Side-chain edits at the interface of an antibody Fv with a bacterial TIGR00725 family protein

The target, a bacterial TIGR00725 family protein or one domain of it, had this sequence: MALKAGFIFLSPEADPKVDRSTIKTESINIVTIGVADYKMACEVAKELLDQDIKAIELCGGFGNEGVSLVTKAIKGKVPIGVVRFDIHPGLENRSGDIVFNKEAIK

The starting antibody Fv had these heavy and light variable domains: VH: EVQLVESGGGLVKPGGSLRLSCAASGFTYDHYIMHWVRQAPGKGLEWVSSIYSTYGSTYYADSVKGRFTISRDNSGNSLFLQMNSLRVEDTAVYYCARKDLIRRDDSKETIEWNWGQGTLVTVSS VL: QSVLTQTPSASGTPGQRVTISCSGSRSSIAFANVYWFQQFPGAAPQLLIYRNNNRASGVPARFSGSKSDTSASLAISGLRSEDEAHYYCAAWIWARNSFVFGGGTKVTVL

Backbone model:
């Protein structure tokens, strides 16, 4: 039985209900899902948890607060991995916490 | 035949409030972003706010943050903009716009971007 | 100051090629998908180009979009009198988490 994992990435104007694809390998199935903000990331993570996902990876656009919000949304029930850029070139060398955090979560 | 119709514009004094509405009809796609875009008389277009159909994420231009609230009804057929603490510089024609992502076959994507005809908001003493 | 900068005007005679530029940064152009909108006097805007170089439904092939790292362009080949309008570039800018319009370019057909 293949391990189910999710990869969530931040992308402008993404709709996670359509911007997704699954790569299936012999040992691992990974669903890759685009979200436009941290609120969407939290909702997607909860949906993946309900689908028996065993691990979630977050793209380098997530800052520390974004990682914390996703972890809290799933109550720590699966491991969260994070791709790290030291500074993200696509965000004008700023943290995703400056760009994506604020009122989008409520 | 798709249609967007704005209403609720009018004359208001600085510090006042207005609520704009946009009625949507004829749309068949479930995945969309709706926008409010304004244009001051004789000026260019300025984005005001957006709301996503999925999970209802909302976004605001810095110039309106804390004063304006975008929302939609449960049916998705109506879009609203609650405008509080209005300023003279908020005077503009306010357009409702809707972007639909259309997937026609497995790999081909197009978009439709539809606009209403606008409603005038005048903020003056 | 606008994140996306357009020259205010451009002109040409019928049949000529007119190019409209939209200047920004790597974050507003290279890392974004650029839209172009056309607006006739007294009318609502209409989509011309999306995702940098894809024409919207019904848009003639004489309209084309392109981009480099910090600039986007709209070209109108075979200019016609009905092309006289304002043209706006726009993008959802990931680094600002917001949608932005350029200042607009009025195209005049001489």
């Amino acid at each position: 039985m293949a391990l189910k994992a999710g990869f969530i990435f931040l992308s402008p104007e993404a709709d996670p209900k359509v911007d997704r694809s699954t790569i299936k390998t012999e040992s691992i199935n990974i669903v890759t899902i685009g979200v436009a903000d941290y609120k969407m990331a939290c909702e997607v993570a909860k949906e993946l948890l309900d689908q028996d996902i065993k691990a979630i990876e977050l793209c380098g656009g997530f800052g520390n607060e974004g990682v914390s919000l996703v972890t809290k949304a799933i109550k720590g029930k699966v491991p969260i991995g994070v791709v790290r850029f030291d500074i993200h070139p696509g965000l004008e060398n700023r943290s995703g916490d400056i760009v994506f955090n604020k009122e989008a979560i409520k | 035949e798709v249609q967007l119709v704005e209403s609720g514009g009018g004359l208001v004094k600085p510090g006042g409030s207005l609520r704009l509405s946009c009625a949507a009809s004829g749309f068949t796609y479930d995945h969309y972003i709706m926008h409010w875009v304004r244009q001051a008389p004789g000026k260019g277009l300025e984005w005001v706010s957006s709301i996503y159909s999925t999970y209802g994420s909302t976004y605001y231009a810095d110039s309106v943050k804390g004063r304006f609230t975008i929302s939609r009804d449960n049916s998705g057929n109506s879009l609203f903009l609650q405008m509080n603490s209005l300023r003279v510089e908020d005077t503009a024609v306010y357009y409702c716009a809707r972007k639909d992502l259309i997937r026609r076959d497995d790999s081909k994507e197009t978009i439709e971007w539809n606009w209403g005809q606008g409603t005038l908001v005048t903020v003056s003493s | 100051q606008s994140v996306l900068t357009q020259t205010p005007s451009a002109s040409g005679t019928p049949g000529q090629r007119v190019t409209i530029s939209c200047s920004g940064s790597r974050s507003s152009i290279a890392f974004a998908n650029v839209y172009w909108f056309q607006q006739f006097p007294g009318a609502a805007p209409q989509l011309l180009i999306y995702r940098n170089n894809n024409r919207a439904s019904g848009v003639p092939a004489r309209f084309s979009g392109s981009k480099s790292d910090t600039s986007a362009s709209l070209a109108i080949s075979g200019l016609r009198s009905e092309d006289e309008a304002h043209y706006y570039c726009a993008a959802w800018i990931w680094a600002r988490n917001s949608f932005v319009f350029g200042g607009g370019t009025k195209v005049t057909v001489l």

The site centred on the target's loop from P12 to D19, flanked by A36 and D37, a helical face bearing M40, E43 and E47, and a patch formed by P89 to R94, V99 and F100. It thus mixed acidic and nonpolar surfaces. Numbering is sequential along each chain, not by an antibody scheme. Binder residues are marked heavy or light, and unmarked residues belong to the target. All structures and binding outcomes here were computed, not measured.

Round 1 made four heavy edits: I to V at position 33, Y to F at 52, Y to I at 55 and K to E at 99. Heavy I33 had rested against E13, and heavy K99 had formed a salt bridge with it. Heavy Y52 had hydrogen-bonded to the E13 backbone and touched A36 and M40, while heavy Y55 lay across P16, M40 and E43. The variant was predicted to bind more weakly. It adopted a different pose, with heavy F52 against K17, R20 and E47 and heavy I55 against V31 and Q51. Heavy E99 paired with K17 but sat near the like-charged D15. Placing an acid where E13 had found a positive partner may have displaced the binder.

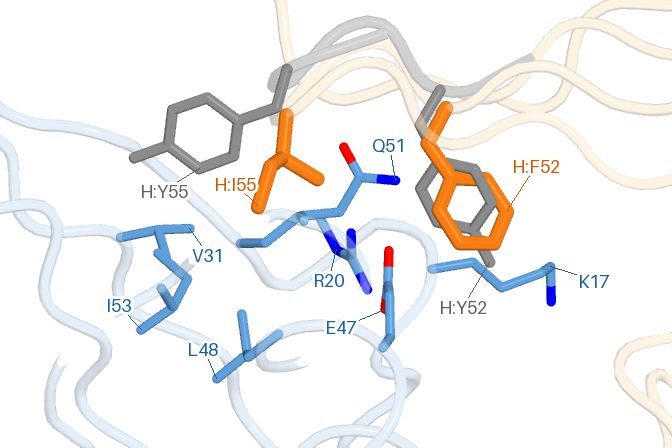
Heavy Y to I at 55 and Y to F at 52 near K17, R20, E47 and Q51, with the old binder laid onto the new pose (old side chains gray, new orange, target blue). Dashes in these pictures mark polar contacts in a single prediction; only those that persist from model to model count as bonds in the text.

Round 2, again from the starting design, changed heavy Y to N at position 55 and S to T at 57, and light Y to A at 35 and W to Y at 94. Heavy Y55 had covered the helix, heavy S57 and light Y35 had hydrogen-bonded to D37 and E13 respectively, and light W94 had lain against P12, L91 and F100. These edits were predicted to be strongly deleterious. No reliable pose emerged, perhaps because aromatic surface was removed at several points together.

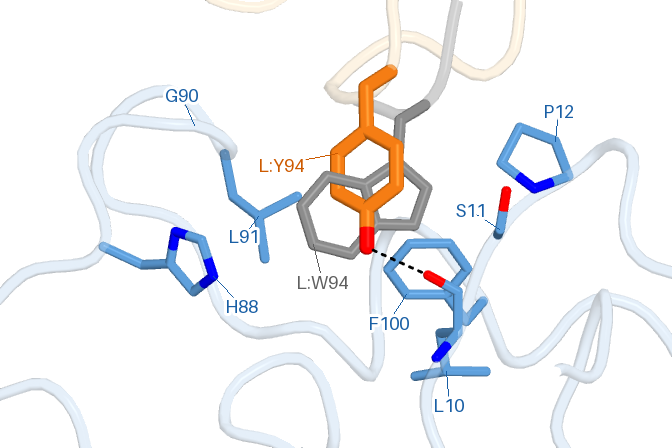
Light W to Y at 94, near P12, L91 and F100.

Round 3 combined heavy I to L at position 33, S to N at 53 and R to L at 103 with light N to G at 97. The old residues had, respectively, touched E13, grazed D15, formed a salt bridge with D19 and rested on F100. Binding was predicted to diminish. The new heavy residues made no lasting contact and light G97 only brushed V99 and K102, so lost interactions apparently went unreplaced.

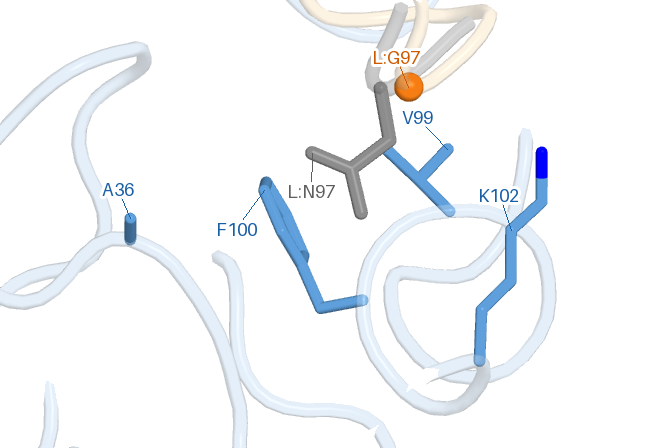
Light N to G at 97, near V99, F100 and K102.

Round 4 altered heavy CDR3: L to S at position 101, R to A at 104, I to L at 111 and W to F at 113. Only heavy L101 had reached the target, grazing V18. The set was predicted to improve binding and became the current lead. Heavy S101 settled against D15, plausibly a better neighbour for a small polar residue than for leucine. Heavy R103 exchanged its D19 salt bridge for a hydrogen bond to the R20 backbone, and heavy Y55 lost one to E47. The other edits made no stable contact but may have reshaped the loop.

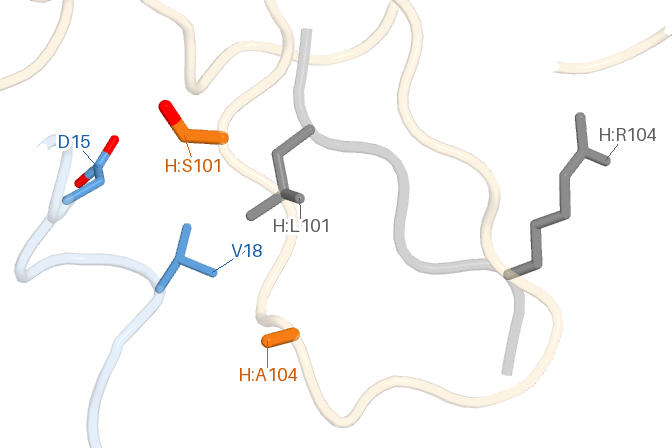
Heavy L to S at 101 and R to A at 104, with D15 and V18.

Round 5 changed heavy Y to W at position 55, which had contacted P16, K17, M40 and E43, and light R to P at 96, which had no regular partner. The pair was predicted to impair binding severely, and the complex could not be modelled with confidence. Tryptophan may have been too bulky for the helical face, or proline may have distorted light CDR3.

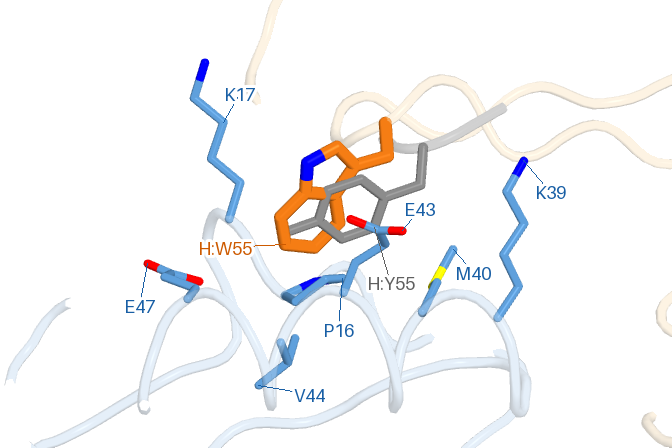
Heavy Y to W at 55, near P16, M40 and E43.

Round 6 introduced heavy Y to V at position 29, S to Y at 53 and T to D at 54, with light R to T at 96. Heavy T54 had hydrogen-bonded to D15, heavy Y29 and S53 had skimmed V18 and D15 respectively, and light R96 had been unengaged. Much weaker binding was predicted, with no dependable pose. Aspartate would replace a hydrogen-bond donor with a charge that repels D15, and the added tyrosine could have crowded the loop.

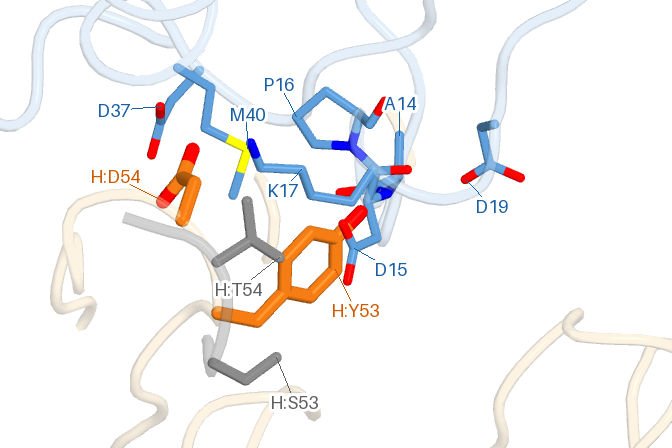
Heavy T to D at 54 and S to Y at 53 near D15, P16 and K17, with the variant laid onto the earlier pose.

Round 7 changed heavy S to Y at position 101 and R to K at 103, and light Y to P at 35 and A to L at 95. Heavy S101 had touched D15, heavy R103 had engaged V18 and the R20 backbone, and light Y35 had bonded to E13; light A95 lacked a stable contact in this lead. The combination was predicted to be deleterious. Heavy K103 formed a salt bridge with D19, but the other new residues stayed clear of the target. That bridge seemingly could not offset the losses, including the bond to E13.

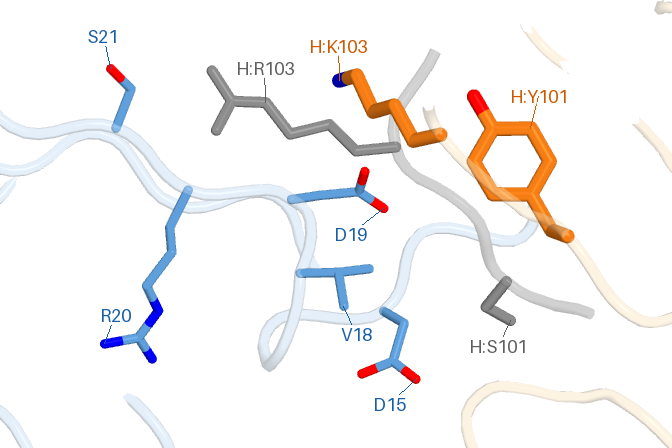
Heavy R to K at 103 and S to Y at 101, near D15, V18, D19 and R20.

Round 8 made heavy K to G at position 108 and E to R at 112, and light A to G at 30 and W to M at 94. Only light W94 had been in contact, by then with just L10 and P12. The variant was predicted to bind more tightly and replaced the current lead. Light M94 reached P12, G90, L91 and F100, and heavy H31 regained contact with D15. Flexible methionine may have fitted this nonpolar patch better than a rigid ring, although the other edits could have contributed indirectly.

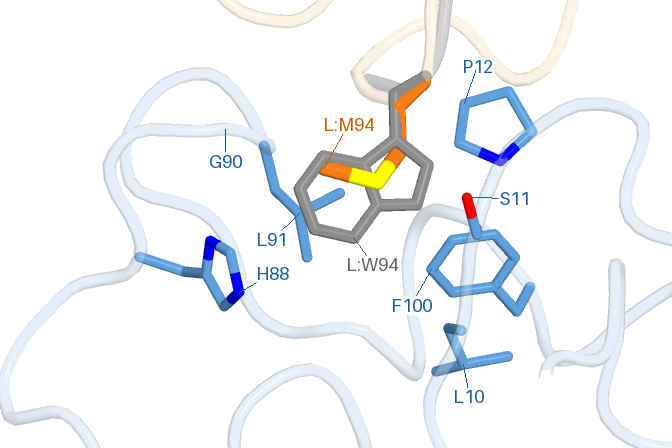
Light W to M at 94, near P12, G90, L91 and F100.

Round 9 changed heavy Y to R at position 55 and light A to Q at 95. In this lead the tyrosine lay on the helix and again bonded to E47, while the alanine adjoined L91 and E92. The edits were predicted to diminish binding greatly, leaving the pose uncertain. Despite the nearby glutamates, arginine may have been a poor substitute for a ring against P16 and M40, and glutamine may have lacked room.

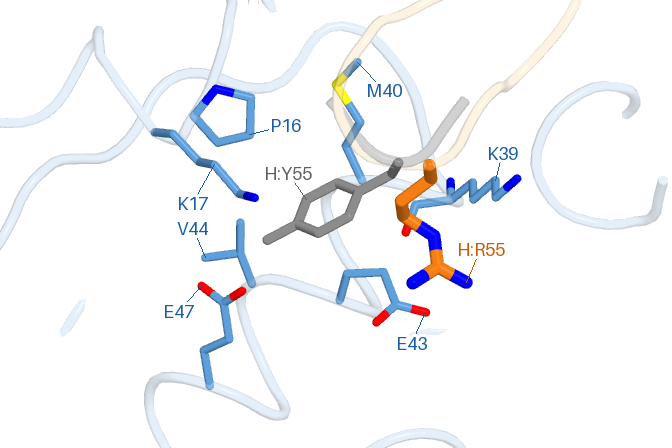
Heavy Y to R at 55 near M40, E43 and E47, with the variant laid onto the earlier pose.

Round 10 made heavy I to L at position 33, S to L at 53, T to G at 58 and Y to R at 59. Heavy Y59 had hydrogen-bonded to D37 and the A36 backbone, heavy I33 had touched E13, heavy S53 had grazed D15, and heavy T58 had no partner. This set was predicted to be highly deleterious and yielded no trustworthy pose. Losing the tyrosine while loosening the neighbouring backbone with glycine could have unsettled heavy CDR2.

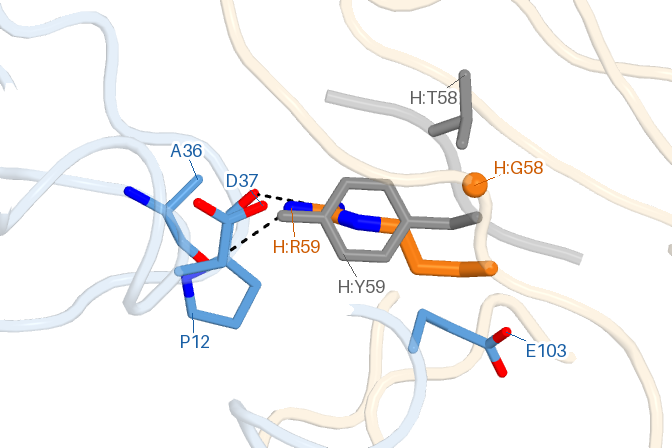
Heavy Y to R at 59 and T to G at 58, near A36 and D37.

Round 11 changed heavy H to N at position 31 and Y to N at 52. The histidine had lain along D15, K17 and V18, and the tyrosine had spanned E13, A36 and M40. Binding was predicted to be far weaker, with no secure placement. Asparagine can hydrogen-bond, but probably lacked the reach and flat surface of these rings.

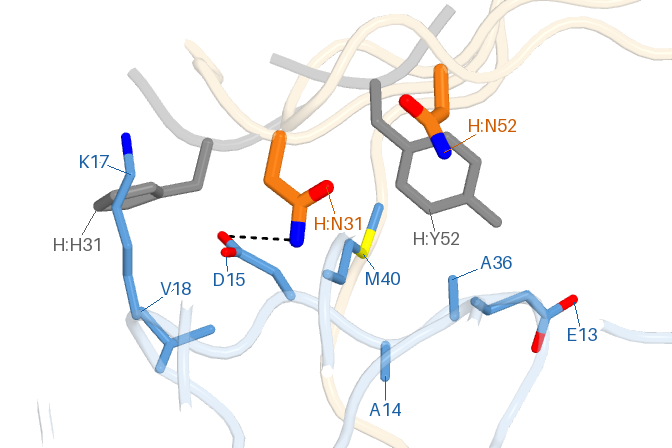
Heavy Y to N at 52 and H to N at 31, near E13, D15, K17 and M40.

Round 12 paired heavy Y to F at position 52 with light N to F at 97. The old residues had hydrogen-bonded to the backbones of E13 and V99, respectively. The pair was predicted to impair binding sharply, and no convincing pose was found. Phenylalanine offers no side-chain hydrogen bond at either position, which suggests that nonpolar bulk alone was insufficient.

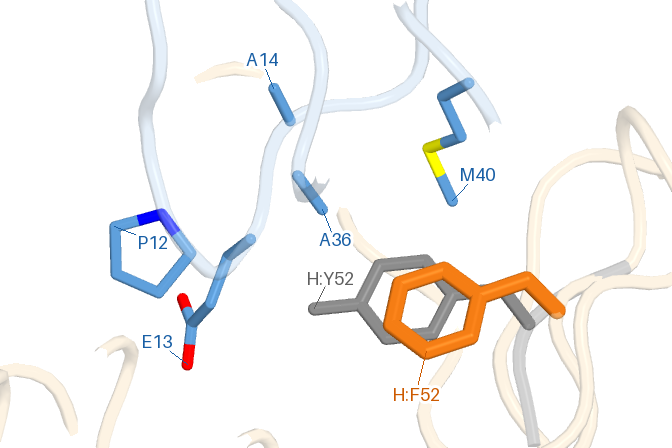
Heavy Y to F at 52, near E13, A36 and M40.

Round 13 changed heavy S to P at position 107, which had no stable contact, and light R to S at 96, which by then formed a salt bridge with E92. These edits were predicted to boost binding and were carried into the current lead. The backbone of light S96 bonded to K102, light S27 bonded to E92, and heavy R103 gained a bond to the V18 backbone. Heavy P107 remained out of contact but may have stiffened its loop, and the salt bridge appeared dispensable.

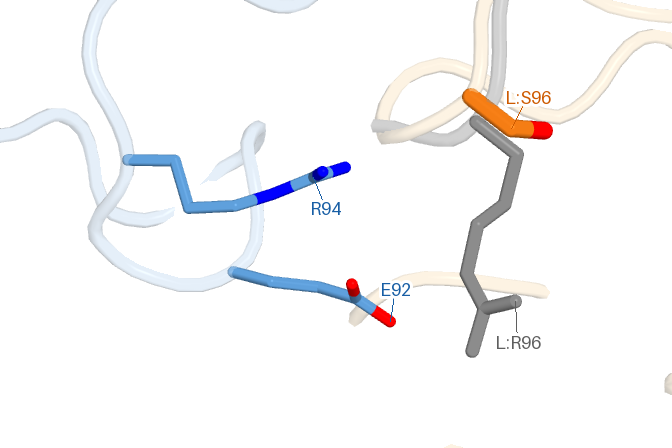
Light R to S at 96, near E92 and R94.

Round 14 made heavy Y to F at position 55, T to V at 58, K to R at 99 and S to R at 101. Heavy Y55 had covered the helix, heavy K99 had paired with E13, heavy S101 had touched D15, and heavy T58 had been free. The variant was predicted to bind much more weakly. Heavy F55 kept most of its contacts, and the arginines formed salt bridges with E13 and D19, but heavy R103 lost its hold on V18 and R20. Heavy R101 may have displaced it, though the contacts only partly explained so large a decline.

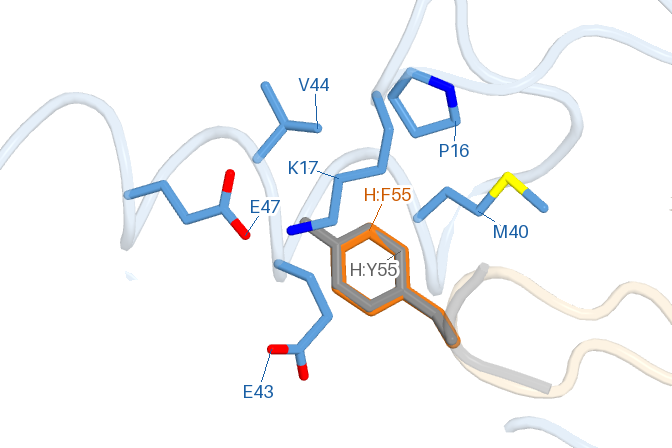
Heavy Y to F at 55, near P16, M40 and E43.

Round 15 changed heavy I to L at position 33 and light Y to W at 35. Both had rested against E13, the tyrosine also donating a hydrogen bond. The edits were predicted to be deleterious. Both replacements only skimmed E13, and a new bond from heavy S101 to D15 apparently did not compensate. The glutamate seemed to need a precise fit.

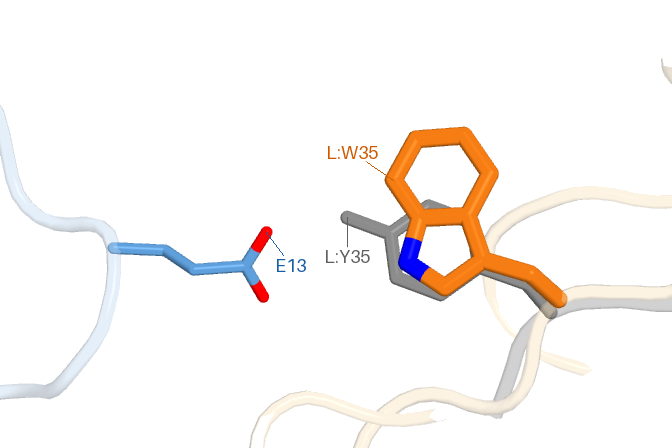
Light Y to W at 35, beside E13.

Round 16 combined heavy Y to P at position 52 with light F to Y at 31, M to F at 94 and N to Q at 97. Heavy Y52 had bonded to the E13 backbone, light F31 had touched P89 and G90, light M94 had contacted P12 and L91, and light N97 had bonded to the A36 backbone. A large loss of binding was predicted, without a credible pose. Proline, which removes the aromatic ring and constrains the backbone, was a plausible cause, but the enlarged light residues could also have interfered.

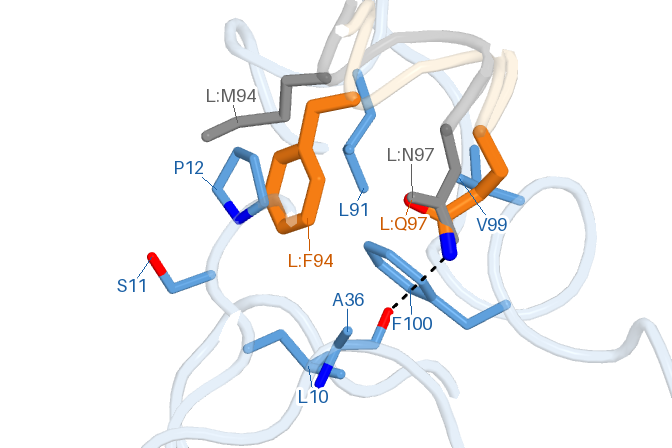
Light M to F at 94 and N to Q at 97, near P12, A36, L91 and F100.

Round 17 made heavy H to D at position 31, I to K at 33, Y to H at 52 and R to H at 103. The old residues had engaged, respectively, D15 and K17, E13, the E13 backbone, and the V18 and R20 backbones. The set was predicted to impair binding markedly. Heavy D31 formed a salt bridge with K17, heavy K33 only brushed E13, heavy H52 bonded to the A14 backbone instead, and heavy H103 touched D19. The histidines were probably too short to preserve the earlier bonds.

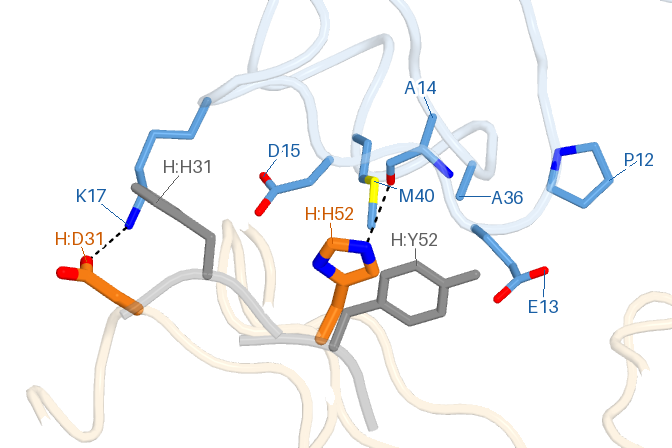
Heavy Y to H at 52 and H to D at 31, near E13, A14, D15 and K17.

The best design was therefore that of round 13, which also carried the edits of rounds 4 and 8. It had a confidently modelled interface and was predicted to bind far more tightly than the starting design.

Its sequence was: VH: EVQLVESGGGLVKPGGSLRLSCAASGFTYDHYIMHWVRQAPGKGLEWVSSIYSTYGSTYYADSVKGRFTISRDNSGNSLFLQMNSLRVEDTAVYYCARKDSIRADDPGETLRFNWGQGTLVTVSS VL: QSVLTQTPSASGTPGQRVTISCSGSRSSIGFANVYWFQQFPGAAPQLLIYRNNNRASGVPARFSGSKSDTSASLAISGLRSEDEAHYYCAAWIMASNSFVFGGGTKVTVL

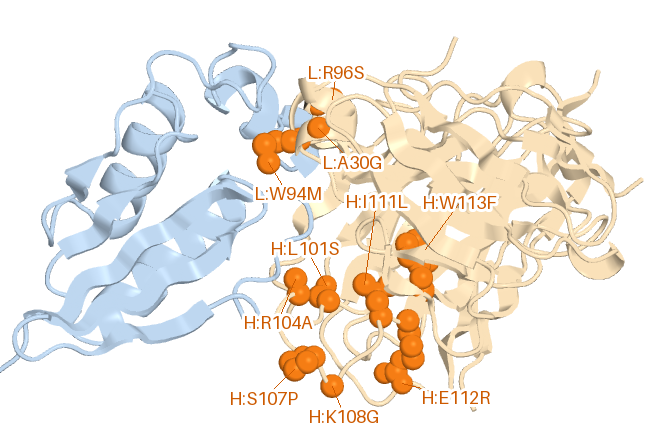
The whole final complex, with the target pale blue, the binder pale orange and side chains differing from the start as orange spheres.

Because edits came in groups, preferences at single positions remained inferences. The predictions favored enclosing E13 with a positive charge at heavy 99, a branched nonpolar residue at heavy 33, and tyrosines at heavy 52 and light 35, with light W92 alongside. They favored tyrosines at heavy 55 against P16 and M40 and at heavy 59 against A36 and D37. Along the loop from D15 to R20, they favored histidine at heavy 31, small hydroxyl-bearing residues at heavy 54 and 101, and arginine at heavy 103 to reach the backbone. In light CDR3, they favored flexible methionine at 94 against P12 and L91, small residues at 95 and 96, and asparagine at 97. They disfavored replacing the contact tyrosines, even conservatively, placing acids near E13 or D15, and pursuing salt bridges at the expense of close packing and backbone hydrogen bonds.